# Nanobody substitutions against an acyl carrier protein

The surface covered by this nanobody was a stretch of helices and connecting loops on an acyl carrier protein from Pseudomonadota, where exposed nonpolar side chains lay among polar and charged ones. All structures and binding effects described here were computed, and none was measured.

Target sequence: MSTFMKSLVNRLSFAEKKQEPVEITEASIKLWLVQRMAKQLKIDPADVETDRSFDSYGLDSIVAVQVAGDLEKFLEQRLSPALLFEHRSIDELTRYLASELVTSEA

Starting nanobody: EVQLVESGGGVVQPGRSLRLSCAASGFTISDYNMHWVRQAPGKGLEWIGNIYDEGKIYYNPSLKSLVTISRDDSTNTLYLQMNSLRAEDTAIYYCARQDSGRGGEMYWGKGTLVTVSS

Computed backbone of the complex, before any changes:
Amino acid sequence: MSTFMKSLVNRLSFAEKKQEPVEITEASIKLWLVQRMAKQLKIDPADVETDRSFDSYGLDSIVAVQVAGDLEKFLEQRLSPALLFEHRSIDELTRYLASELVTSEA
Amino acid sequence: EVQLVESGGGVVQPGRSLRLSCAASGFTISDYNMHWVRQAPGKGLEWIGNIYDEGKIYYNPSLKSLVTISRDDSTNTLYLQMNSLRAEDTAIYYCARQDSGRGGEMYWGKGTLVTVSS
């Protein structure tokens, strides 16, 4: 991909980053994970299977660590880089995070 | 001017230990989230662990009993201690810098080859 094309893609991505949830909920965490996985896999978000394991998508362990880092930025909380190794699907991870966030917010 | 140079690789017998070094220049390693990652022949990248700027260390659960990460701020060097090496630990080992608190982007070293062979 040419430098011009990479620059254009980066500018479009920046413009789209204004879409963020007002509130962190189980639903907004799940939506974020679906969109992040769709971006990684270069597929339609509607085609992301939330009960499918990250391993079955062929996700490298370093990508899993990067997703955890991106999720840390979204949630504004320090998270374990090992998170996607311990919670194998979007559904499992979302349930875990929702449980932890409700406890943290108490 | 940011540079990461891994060293300490080589051929080692199964069951032995090996310590890898990652010498950093152009930045202070204690200001960043630093990682060790490896790639075995024909495999994808496998995350080993990290050390955060404040010193907290996390490991890949499958490797945590076999490895230890440390850093020496006076020499700006990151270390990976590996114990009880097995043939499946044969890989190119990389260190990587990640901006702390933001996630995402990594700056990679060139790697050092470890071959575990009898």
């Amino acid at each position: 991909m040419s430098t011009f094309m990479k620059s254009l893609v980066n500018r479009l991505s920046f413009a789209e980053k204004k879409q963020e949830p007002v509130e962190i909920t189980e639903a907004s965490i799940k939506l974020w994970l679906v969109q992040r996985m769709a971006k990684q896999l270069k597929i339609d978000p509607a085609d992301v299977e939330t009960d499918r394991s990250f391993d079955s998508y062929g996700l490298d362990s370093i990508v899993a660590v990067q997703v955890a880092g991106d999720l840390e930025k979204f949630l504004e909380q320090r998270l374990s880089p090992a998170l996607l190794f311990e919670h194998r699907s979007i559904d499992e991870l979302t349930r875990y995070l929702a449980s932890e966030l409700v406890t943290s917010e108490a | 001017e940011v540079q990461l140079v891994e060293s300490g690789g080589g051929v080692v017998q199964p069951g032995r230990s090996l310590r890898l070094s990652c010498a950093a220049s152009g930045f202070t390693i204690s200001d960043y989230n630093m990682h060790w990652v490896r790639q075995a022949p024909g495999k994808g990248l496998e995350w080993i662990g990290n050390i955060y700027d404040e010193g907290k260390i996390y490991y890949n659960p499958s490797l945590k009993s076999l490895v230890t990460i440390s850093r020496d701020d006076s020499t700006n060097t990151l270390y990976l201690q590996m114990n009880s090496l097995r043939a499946e630990d044969t890989a190119i080992y990389y260190c990587a810098r990640q901006d702390s608190g933001r996630g995402g982007e990594m700056y990679w070293g060139k790697g050092t080859l470890v071959t575990v062979s009898s």

Residues are numbered sequentially along each chain, not by an antibody scheme. At the start, the binder's framework residues Leu45, Trp47 and Trp108 gathered around target Ile62, with Trp47 also reaching target Ser61, Val65, Pro81, Ala82 and Phe85. The CDR2 loop faced target Arg78, Ser80 and Pro81, while CDR3 met target Ile62 and Asp70. Each candidate was made from, and compared with, the working design, meaning the highest-ranked sequence up to that point.

## Candidate 1: Met106 to Leu

Met106 in CDR3, which rested against target Ile62, was changed to Leu. Predicted binding was about the same, and the starting sequence remained the working design. Leucine met the same isoleucine, suggesting that two aliphatic side chains of similar size served this contact about equally.

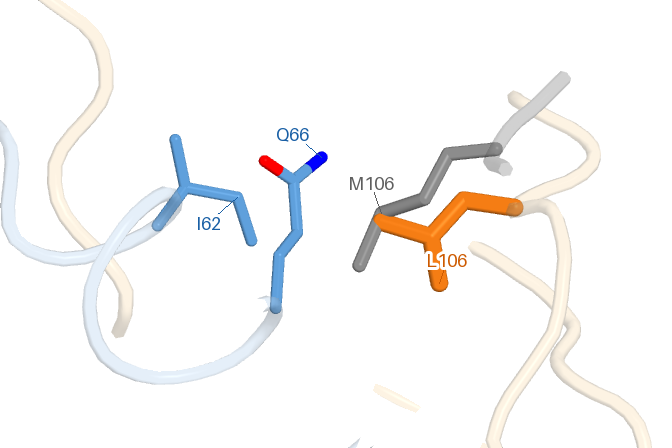
Met106 to Leu beside target Ile62 and Gln66, with the old side chain in gray, the new one in orange and target residues in blue. Here and below, any dashes link polar atoms that lie close in one sampled model; the text counts only contacts that most of the models share.

## Candidate 2: Asn50 to Trp and Gly103 to Asn

Asn50 in CDR2, which grazed target Pro81, became Trp, and Gly103 in CDR3, just within reach of target Gly69 and Asp70, became Asn. The ranking hardly moved, and neither substitution was kept. Trp50 lay against target Val65 and Pro81, and Asn103 against target Asp70, so added contact did not by itself bring a predicted gain.

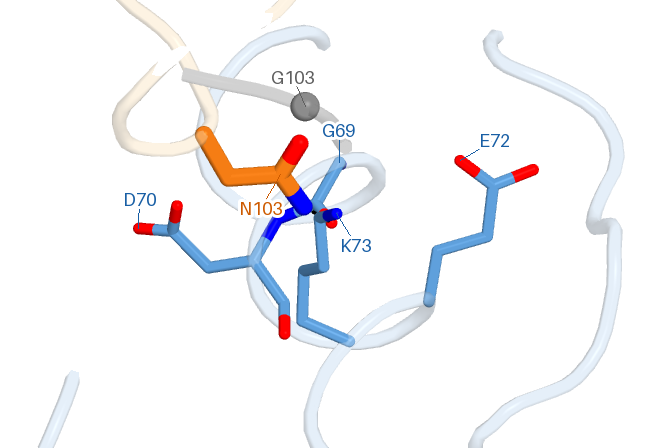
Gly103 to Asn near target Gly69, Asp70, Glu72 and Lys73, with the old binder laid onto the new pose.

## Candidate 3: Tyr52 to Leu and Gly104 to Ala

Leu replaced Tyr52, a CDR2 residue lying against target Arg78 and Pro81, and Ala replaced Gly104 in CDR3, whose backbone hydrogen-bonded to target Asp70. This candidate ranked lower and was set aside. It could not be placed reliably on the target, so there were no trustworthy contacts to explain the result.

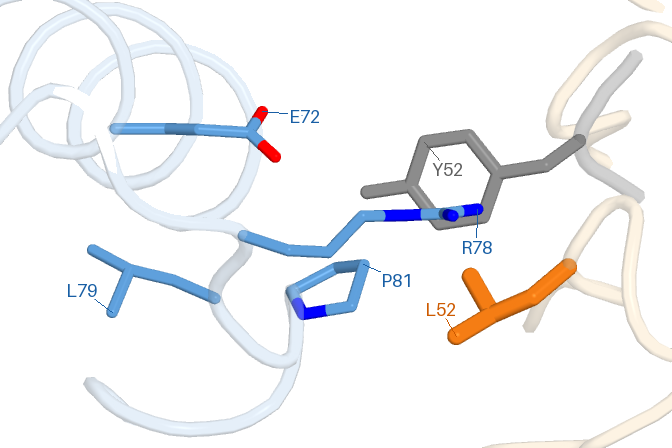
Tyr52 to Leu with target Glu72, Arg78, Leu79 and Pro81.

## Candidate 4: Tyr52 to Asp and Met106 to Phe

Tyr52, still against target Arg78 and Pro81, became Asp, while Met106, on target Ile62, became Phe. The modelled interaction got much stronger, and this became the working design.

Phe106 kept the isoleucine contact, whereas Asp52 only brushed the arginine. Binder Glu54 now lay against target Arg78, and binder Asn60 against target Phe85. A negative charge near the arginine and a broad ring over the isoleucine could both have helped, but the pair did not allow their effects to be separated.

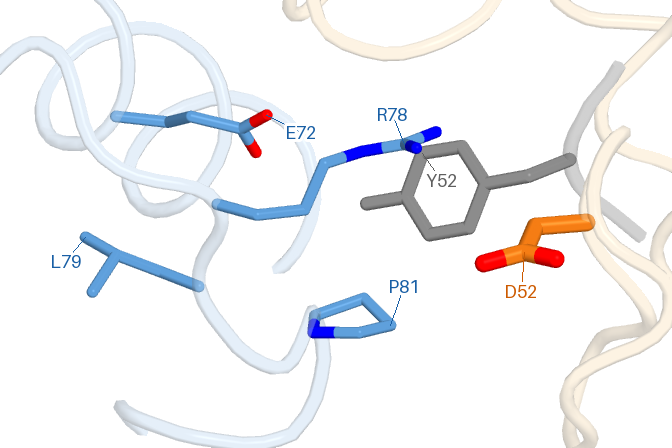
Tyr52 to Asp with target Glu72, Arg78, Leu79 and Pro81.

## Candidate 5: Gly103 to Arg

Gly103, in marginal contact with target Gly69 and Asp70, was changed to Arg. Predicted binding was weaker, so the glycine stayed. The arginine lay against target Lys73, bringing two positive charges together, and binder Trp108 lost its contact with target Ile62. Repulsion may have contributed, as may the difficulty of fitting a large side chain here.

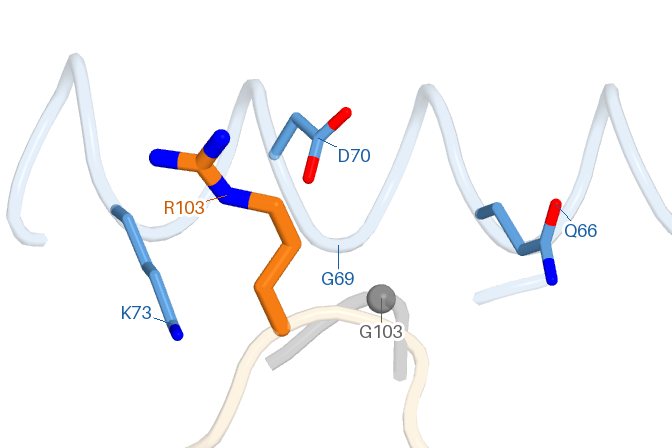
Gly103 to Arg among target Gln66, Gly69, Asp70 and Lys73.

## Candidate 6: Asn50 to Trp and Phe106 to Leu

Asn50, at the edge of target Pro81, became Trp, and Phe106, on target Ile62, became Leu. The result was expected to be a much weaker binder and was dropped.

Trp50 reached the proline, but Leu106 scarcely met the isoleucine. The close contacts of binder Glu54 with target Arg78 and binder Asn60 with target Phe85 also loosened. Since Trp50 had been tolerated in candidate 2, losing the ring at 106 seemed the likelier cause, although the backgrounds differed.

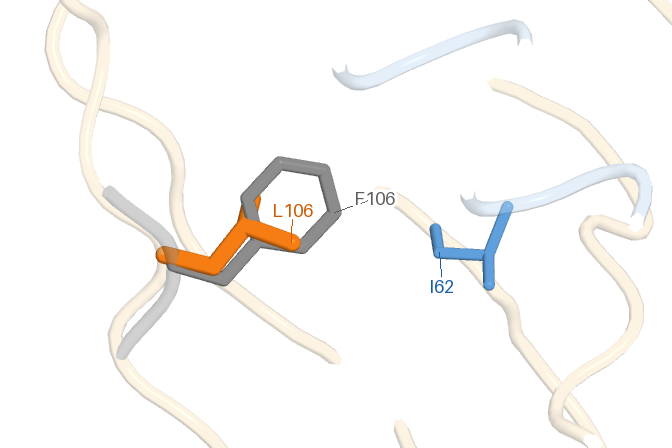
Phe106 to Leu beside target Ile62, with the old binder laid onto the new pose.

## Candidate 7: Tyr58 to Ser and Phe106 to Thr

Ser replaced Tyr58, which covered target Ser80 and Pro81 from CDR2, and Thr replaced Phe106 on target Ile62. The candidate ranked far lower, leaving the working design unchanged.

The binder shifted, Ser58 only skimmed the tyrosine's former partners, and Thr106 had no lasting contact. Binder Asn60 also left target Phe85. Small polar side chains probably could not cover the surface that the two rings had buried, though the share of each was unknown.

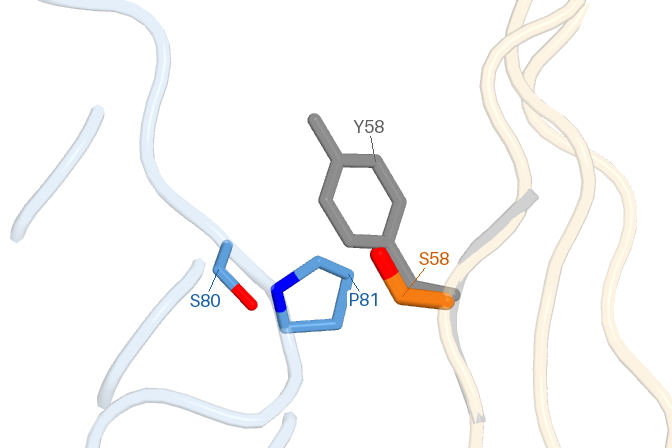
Tyr58 to Ser beside target Ser80 and Pro81, with the old binder laid onto the new pose.

## Candidate 8: Glu54 to Gln and Gly101 to Lys

Glu54 in CDR2, salt-bridged to target Arg78, became Gln, and Gly101 in CDR3, which grazed target Glu72, became Lys. The modelled interaction was essentially unchanged, and neither was carried forward. Gln54 stayed against the arginine without the charge pair, while Lys101 found no stable partner. That particular salt bridge therefore appeared dispensable.

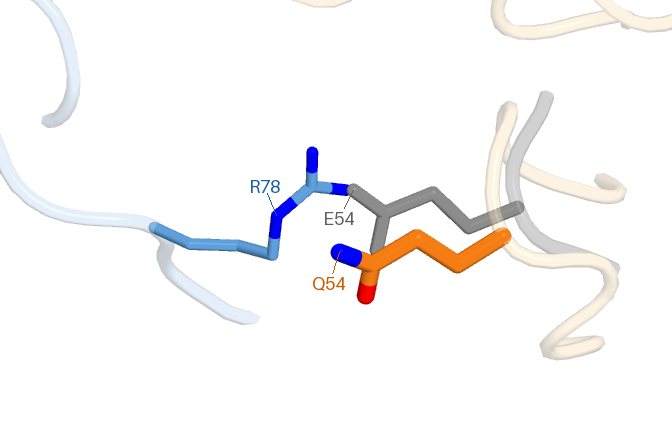
Glu54 to Gln beside target Arg78.

## Candidate 9: Glu54 to Trp and Tyr58 to Met

Glu54, paired with target Arg78, was changed to Trp, and Tyr58, over target Ser80 and Pro81, to Met. Predicted binding weakened, and the pair was discarded.

Trp54 touched the arginine without a salt bridge, Met58 met target Ala82 in place of the tyrosine's partners, and binder Asn60 lost target Phe85. Given the tolerance for Gln54, removing the ring at 58 was a plausible cause, though the bulk of Trp54 could also have mattered.

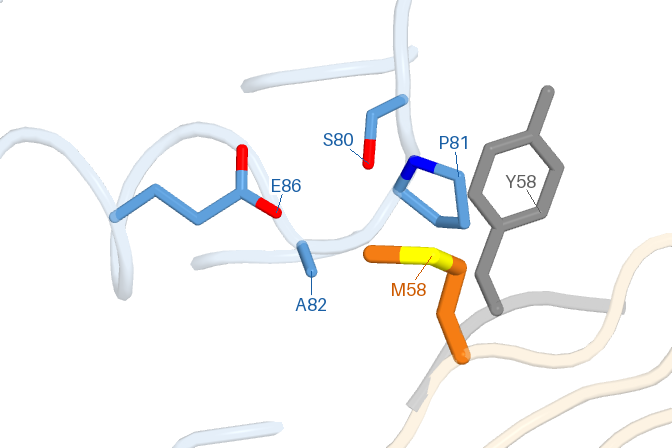
Tyr58 to Met with target Ser80, Pro81, Ala82 and Glu86.

## Candidate 10: Arg102 to Tyr

Arg102 in CDR3, which made only glancing contact with target Gly69 and Lys73, became Tyr. This candidate was expected to be a stronger binder and became the working design.

Tyr102 settled on target Val65 and Pro81. Binder Pro61 gained target Glu86, while binder Glu54 eased away from target Arg78. The gain probably came from exchanging a poorly engaged positive charge near a lysine for a ring able to cover nonpolar surface.

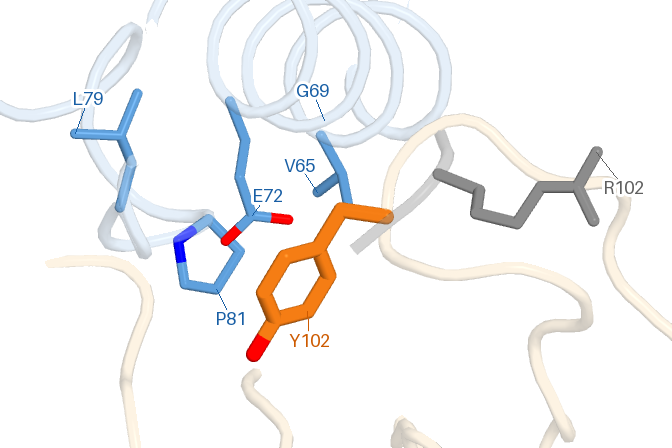
Arg102 to Tyr with target Val65, Gly69, Glu72, Leu79 and Pro81, the old binder laid onto the new pose.

## Candidate 11: Gly103 to His

His replaced Gly103, which lightly touched target Gln66, Gly69 and Asp70. The modelled interaction got weaker, and glycine was retained.

His103 leaned on target Lys73, but binder Tyr102 lost target Val65, binder Pro61 lost target Glu86, and the backbone of binder Gly104 lost a hydrogen bond to target Gln66. As with arginine, a large side chain here seemed to disturb contacts elsewhere, suggesting that size mattered apart from charge.

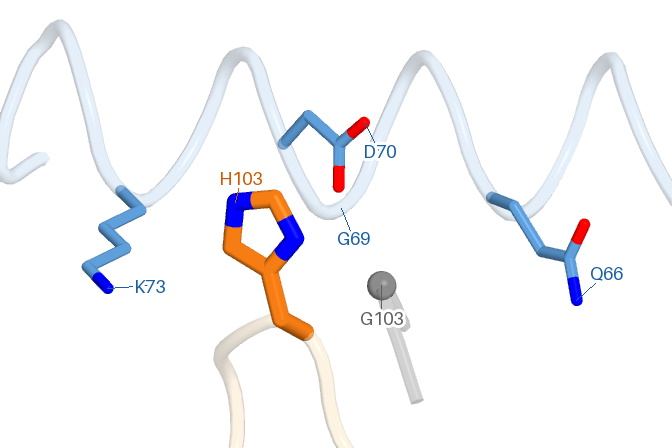
Gly103 to His among target Gln66, Gly69, Asp70 and Lys73.

## Candidate 12: Gly101 to Asp and Phe106 to Trp

Gly101, which had no consistent partner, became Asp, and Phe106, then against target Ile62 and Gln66, became Trp. Predicted binding was stronger, and both substitutions entered the working design.

The binder repositioned, with Trp106 spanning target Ile62 and Val65 and Asp101 just reaching target Glu72. Binder Tyr102 left target Val65 and Pro81 for target Glu72 and a hydrogen bond to the backbone of target Glu76. Binder Ser100 gained a backbone hydrogen bond to target Arg78, while binder Pro61 lost target Glu86. The larger indole may have encouraged this rearrangement, but replacing a flexible glycine could also have reshaped CDR3.

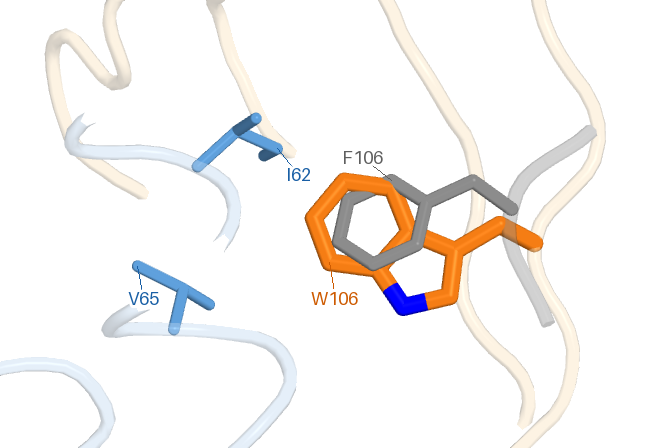
Phe106 to Trp beside target Ile62 and Val65, with the old binder laid onto the new pose.

## Candidate 13: Glu54 to Ser and Tyr102 to Ser

Serine replaced both Glu54, by now only brushing target Arg78, and Tyr102, which lay across target Glu72, Glu76, Gln77 and Arg78. The modelled interaction became far weaker, and neither was kept.

Ser54 was as peripheral as the glutamate had been. Ser102 touched only target Glu72 and Lys73 and lacked the tyrosine's hydrogen bond. The backbone hydrogen bonds from binder Ser100 to target Arg78 and binder Gly103 to target Glu72 also disappeared, pointing to the missing tyrosine as the likelier cause.

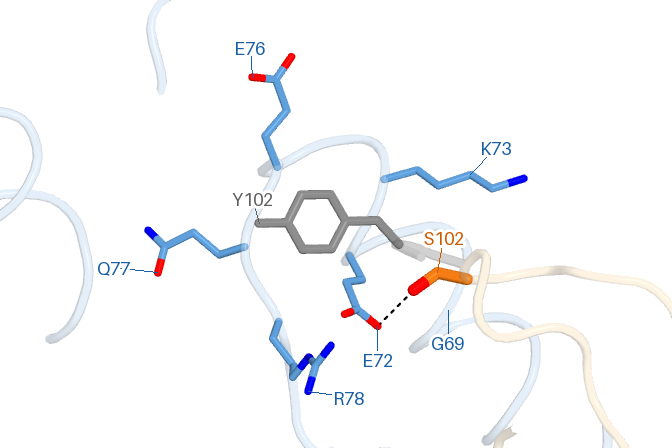
Tyr102 to Ser with target Gly69, Glu72, Lys73, Glu76, Gln77 and Arg78.

## Candidate 14: Tyr102 to Arg

Tyr102, on that same patch and hydrogen-bonded to the backbone of target Glu76, was changed alone to Arg. The candidate ranked lower, so tyrosine stayed.

Arg102 preserved that bond and touched target Glu72, Lys73 and Glu76, but binder Ser100 and Gly103 again lost their backbone bonds. A new backbone hydrogen bond from binder Leu45 to target Asp60 and a salt bridge from binder Glu54 to target Arg78 did not compensate. The ring apparently helped hold the neighbouring CDR3 backbone against the target.

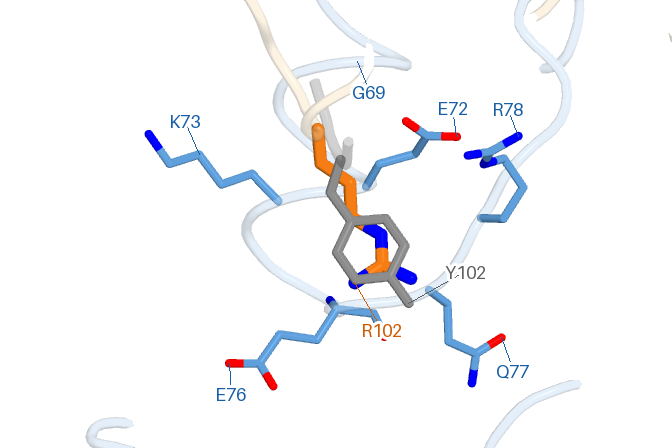
Tyr102 to Arg with target Gly69, Glu72, Lys73, Glu76, Gln77 and Arg78.

## Candidate 15: Asp53 to Ala and Gly103 to Asn

Asp53 in CDR2, salt-bridged to target Arg78, became Ala, and Gly103, whose backbone bonded to target Glu72, became Asn. Predicted binding was much weaker, and the working design stood.

The binder shifted, and neither new residue held a contact. Binder Ser100 lost its bond to target Arg78 and binder Tyr102 came away from target Glu76, although binder Glu54 picked up a salt bridge to the arginine. Asn103 had been tolerated in candidate 2, so the cost may have reflected the missing aspartate, a greater need for glycine in the rearranged loop, or both.

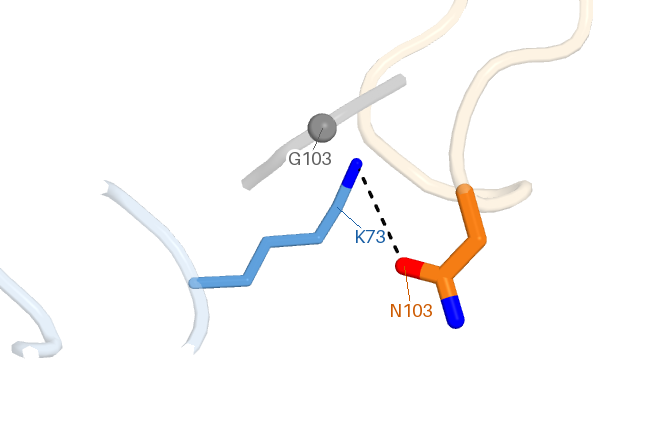
Gly103 to Asn near target Lys73, with the old binder laid onto the new pose.

## Candidate 16: Asp52 to Glu and Tyr58 to Asn

Asp52, now salt-bridged to target Arg78, was lengthened to Glu, and Tyr58, over target Ser80 and Pro81, became Asn. Expected to be a weaker binder, this candidate was not kept. Glu52 maintained the salt bridge, whereas Asn58 touched only the proline. Reduced coverage at 58 was the simpler explanation, though a cost from the longer acid could not be excluded.

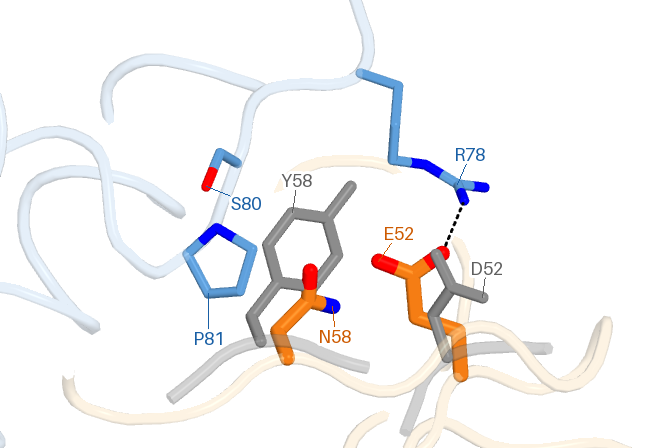
Tyr58 to Asn and Asp52 to Glu with target Arg78, Ser80 and Pro81.

## Candidate 17: Tyr58 to Trp and Asp101 to Pro

Trp replaced Tyr58 on target Ser80 and Pro81, and Pro replaced Asp101 at the fringe of target Glu72. The modelled interaction weakened, and both were left behind.

Trp58 kept the tyrosine's partners, Pro101 had no steady one, and binder Glu54 paired with target Arg78. However, binder Ser100 lost its bond to that arginine, and binder Asn60 lost target Phe85. Proline may have constrained the adjacent backbone, or the larger ring may have displaced its neighbours.

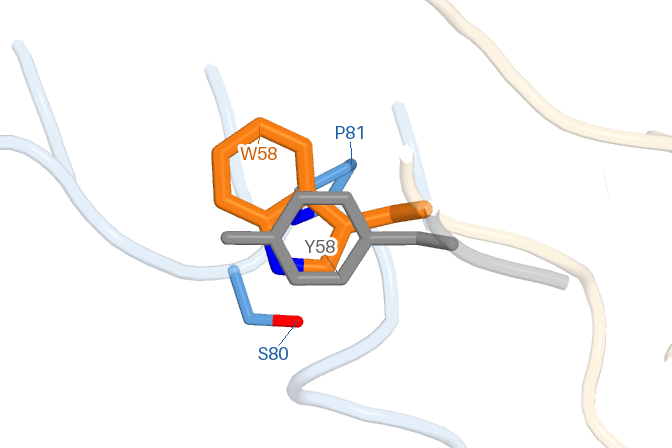
Tyr58 to Trp beside target Ser80 and Pro81.

## Candidate 18: Tyr58 to Phe

Tyr58, against target Ser80 and Pro81, was changed to Phe, removing only its hydroxyl. Predicted binding stayed about level, and the tyrosine was retained. Phe58 covered the same two residues, which suggested that the ring supplied the useful contact and the hydroxyl added little.

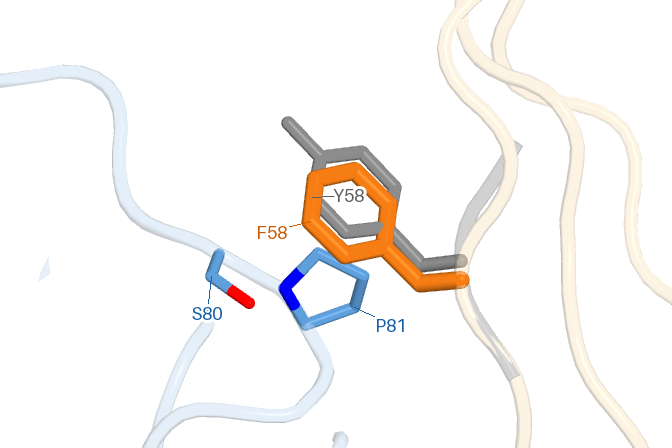
Tyr58 to Phe beside target Ser80 and Pro81.

## The final design and what the predictions favored

Candidate 12 was the best overall, ranking far higher than the start, with a confidently predicted interface. Its net substitutions were Tyr52 to Asp, Gly101 to Asp, Arg102 to Tyr and Met106 to Trp.

Final nanobody: EVQLVESGGGVVQPGRSLRLSCAASGFTISDYNMHWVRQAPGKGLEWIGNIDDEGKIYYNPSLKSLVTISRDDSTNTLYLQMNSLRAEDTAIYYCARQDSDYGGEWYWGKGTLVTVSS

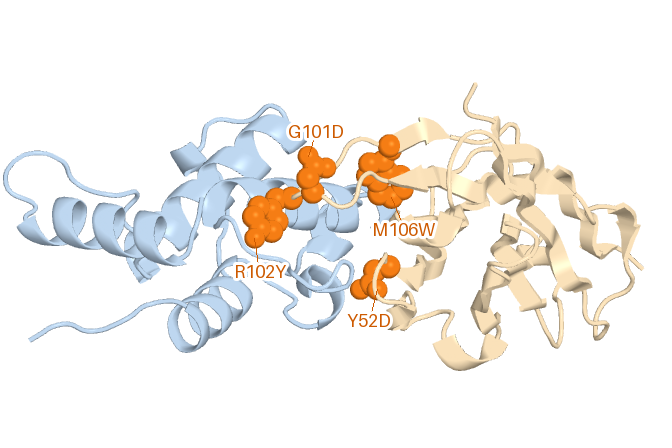
The whole final complex, with the target in pale blue, the binder in pale orange and the side chains that differ from the start as orange spheres.

The predictions favored aromatic cover for the target's nonpolar surface. Binder Trp106 lay over target Ile62 and Val65, alongside the framework's Leu45, Trp47 and Trp108, while binder Asn60 and Pro61 met target Phe85. Those framework positions were never varied, and the rings at 106 always arrived with a second substitution. At binder position 58, either Tyr or Phe suited target Ser80 and Pro81.

On the polar side, the favored arrangement placed binder Asp52 and Asp53 around target Arg78 and laid binder Tyr102 along target Glu72 and the loop from Glu76 to Arg78, flanked by backbone hydrogen bonds from binder Ser100 and Gly103. Tyr102 had the clearest support, having outranked arginine in both directions of a single substitution. The charge at binder position 54 seemed less important, and position 101 made little direct contact.

The predictions argued against bulky or positive side chains at binder position 103 and against giving up the ring at 102. With the caution due to paired substitutions, they also disfavored nonaromatic residues at 58 and 106, proline at 101 and removal of the acid at 53.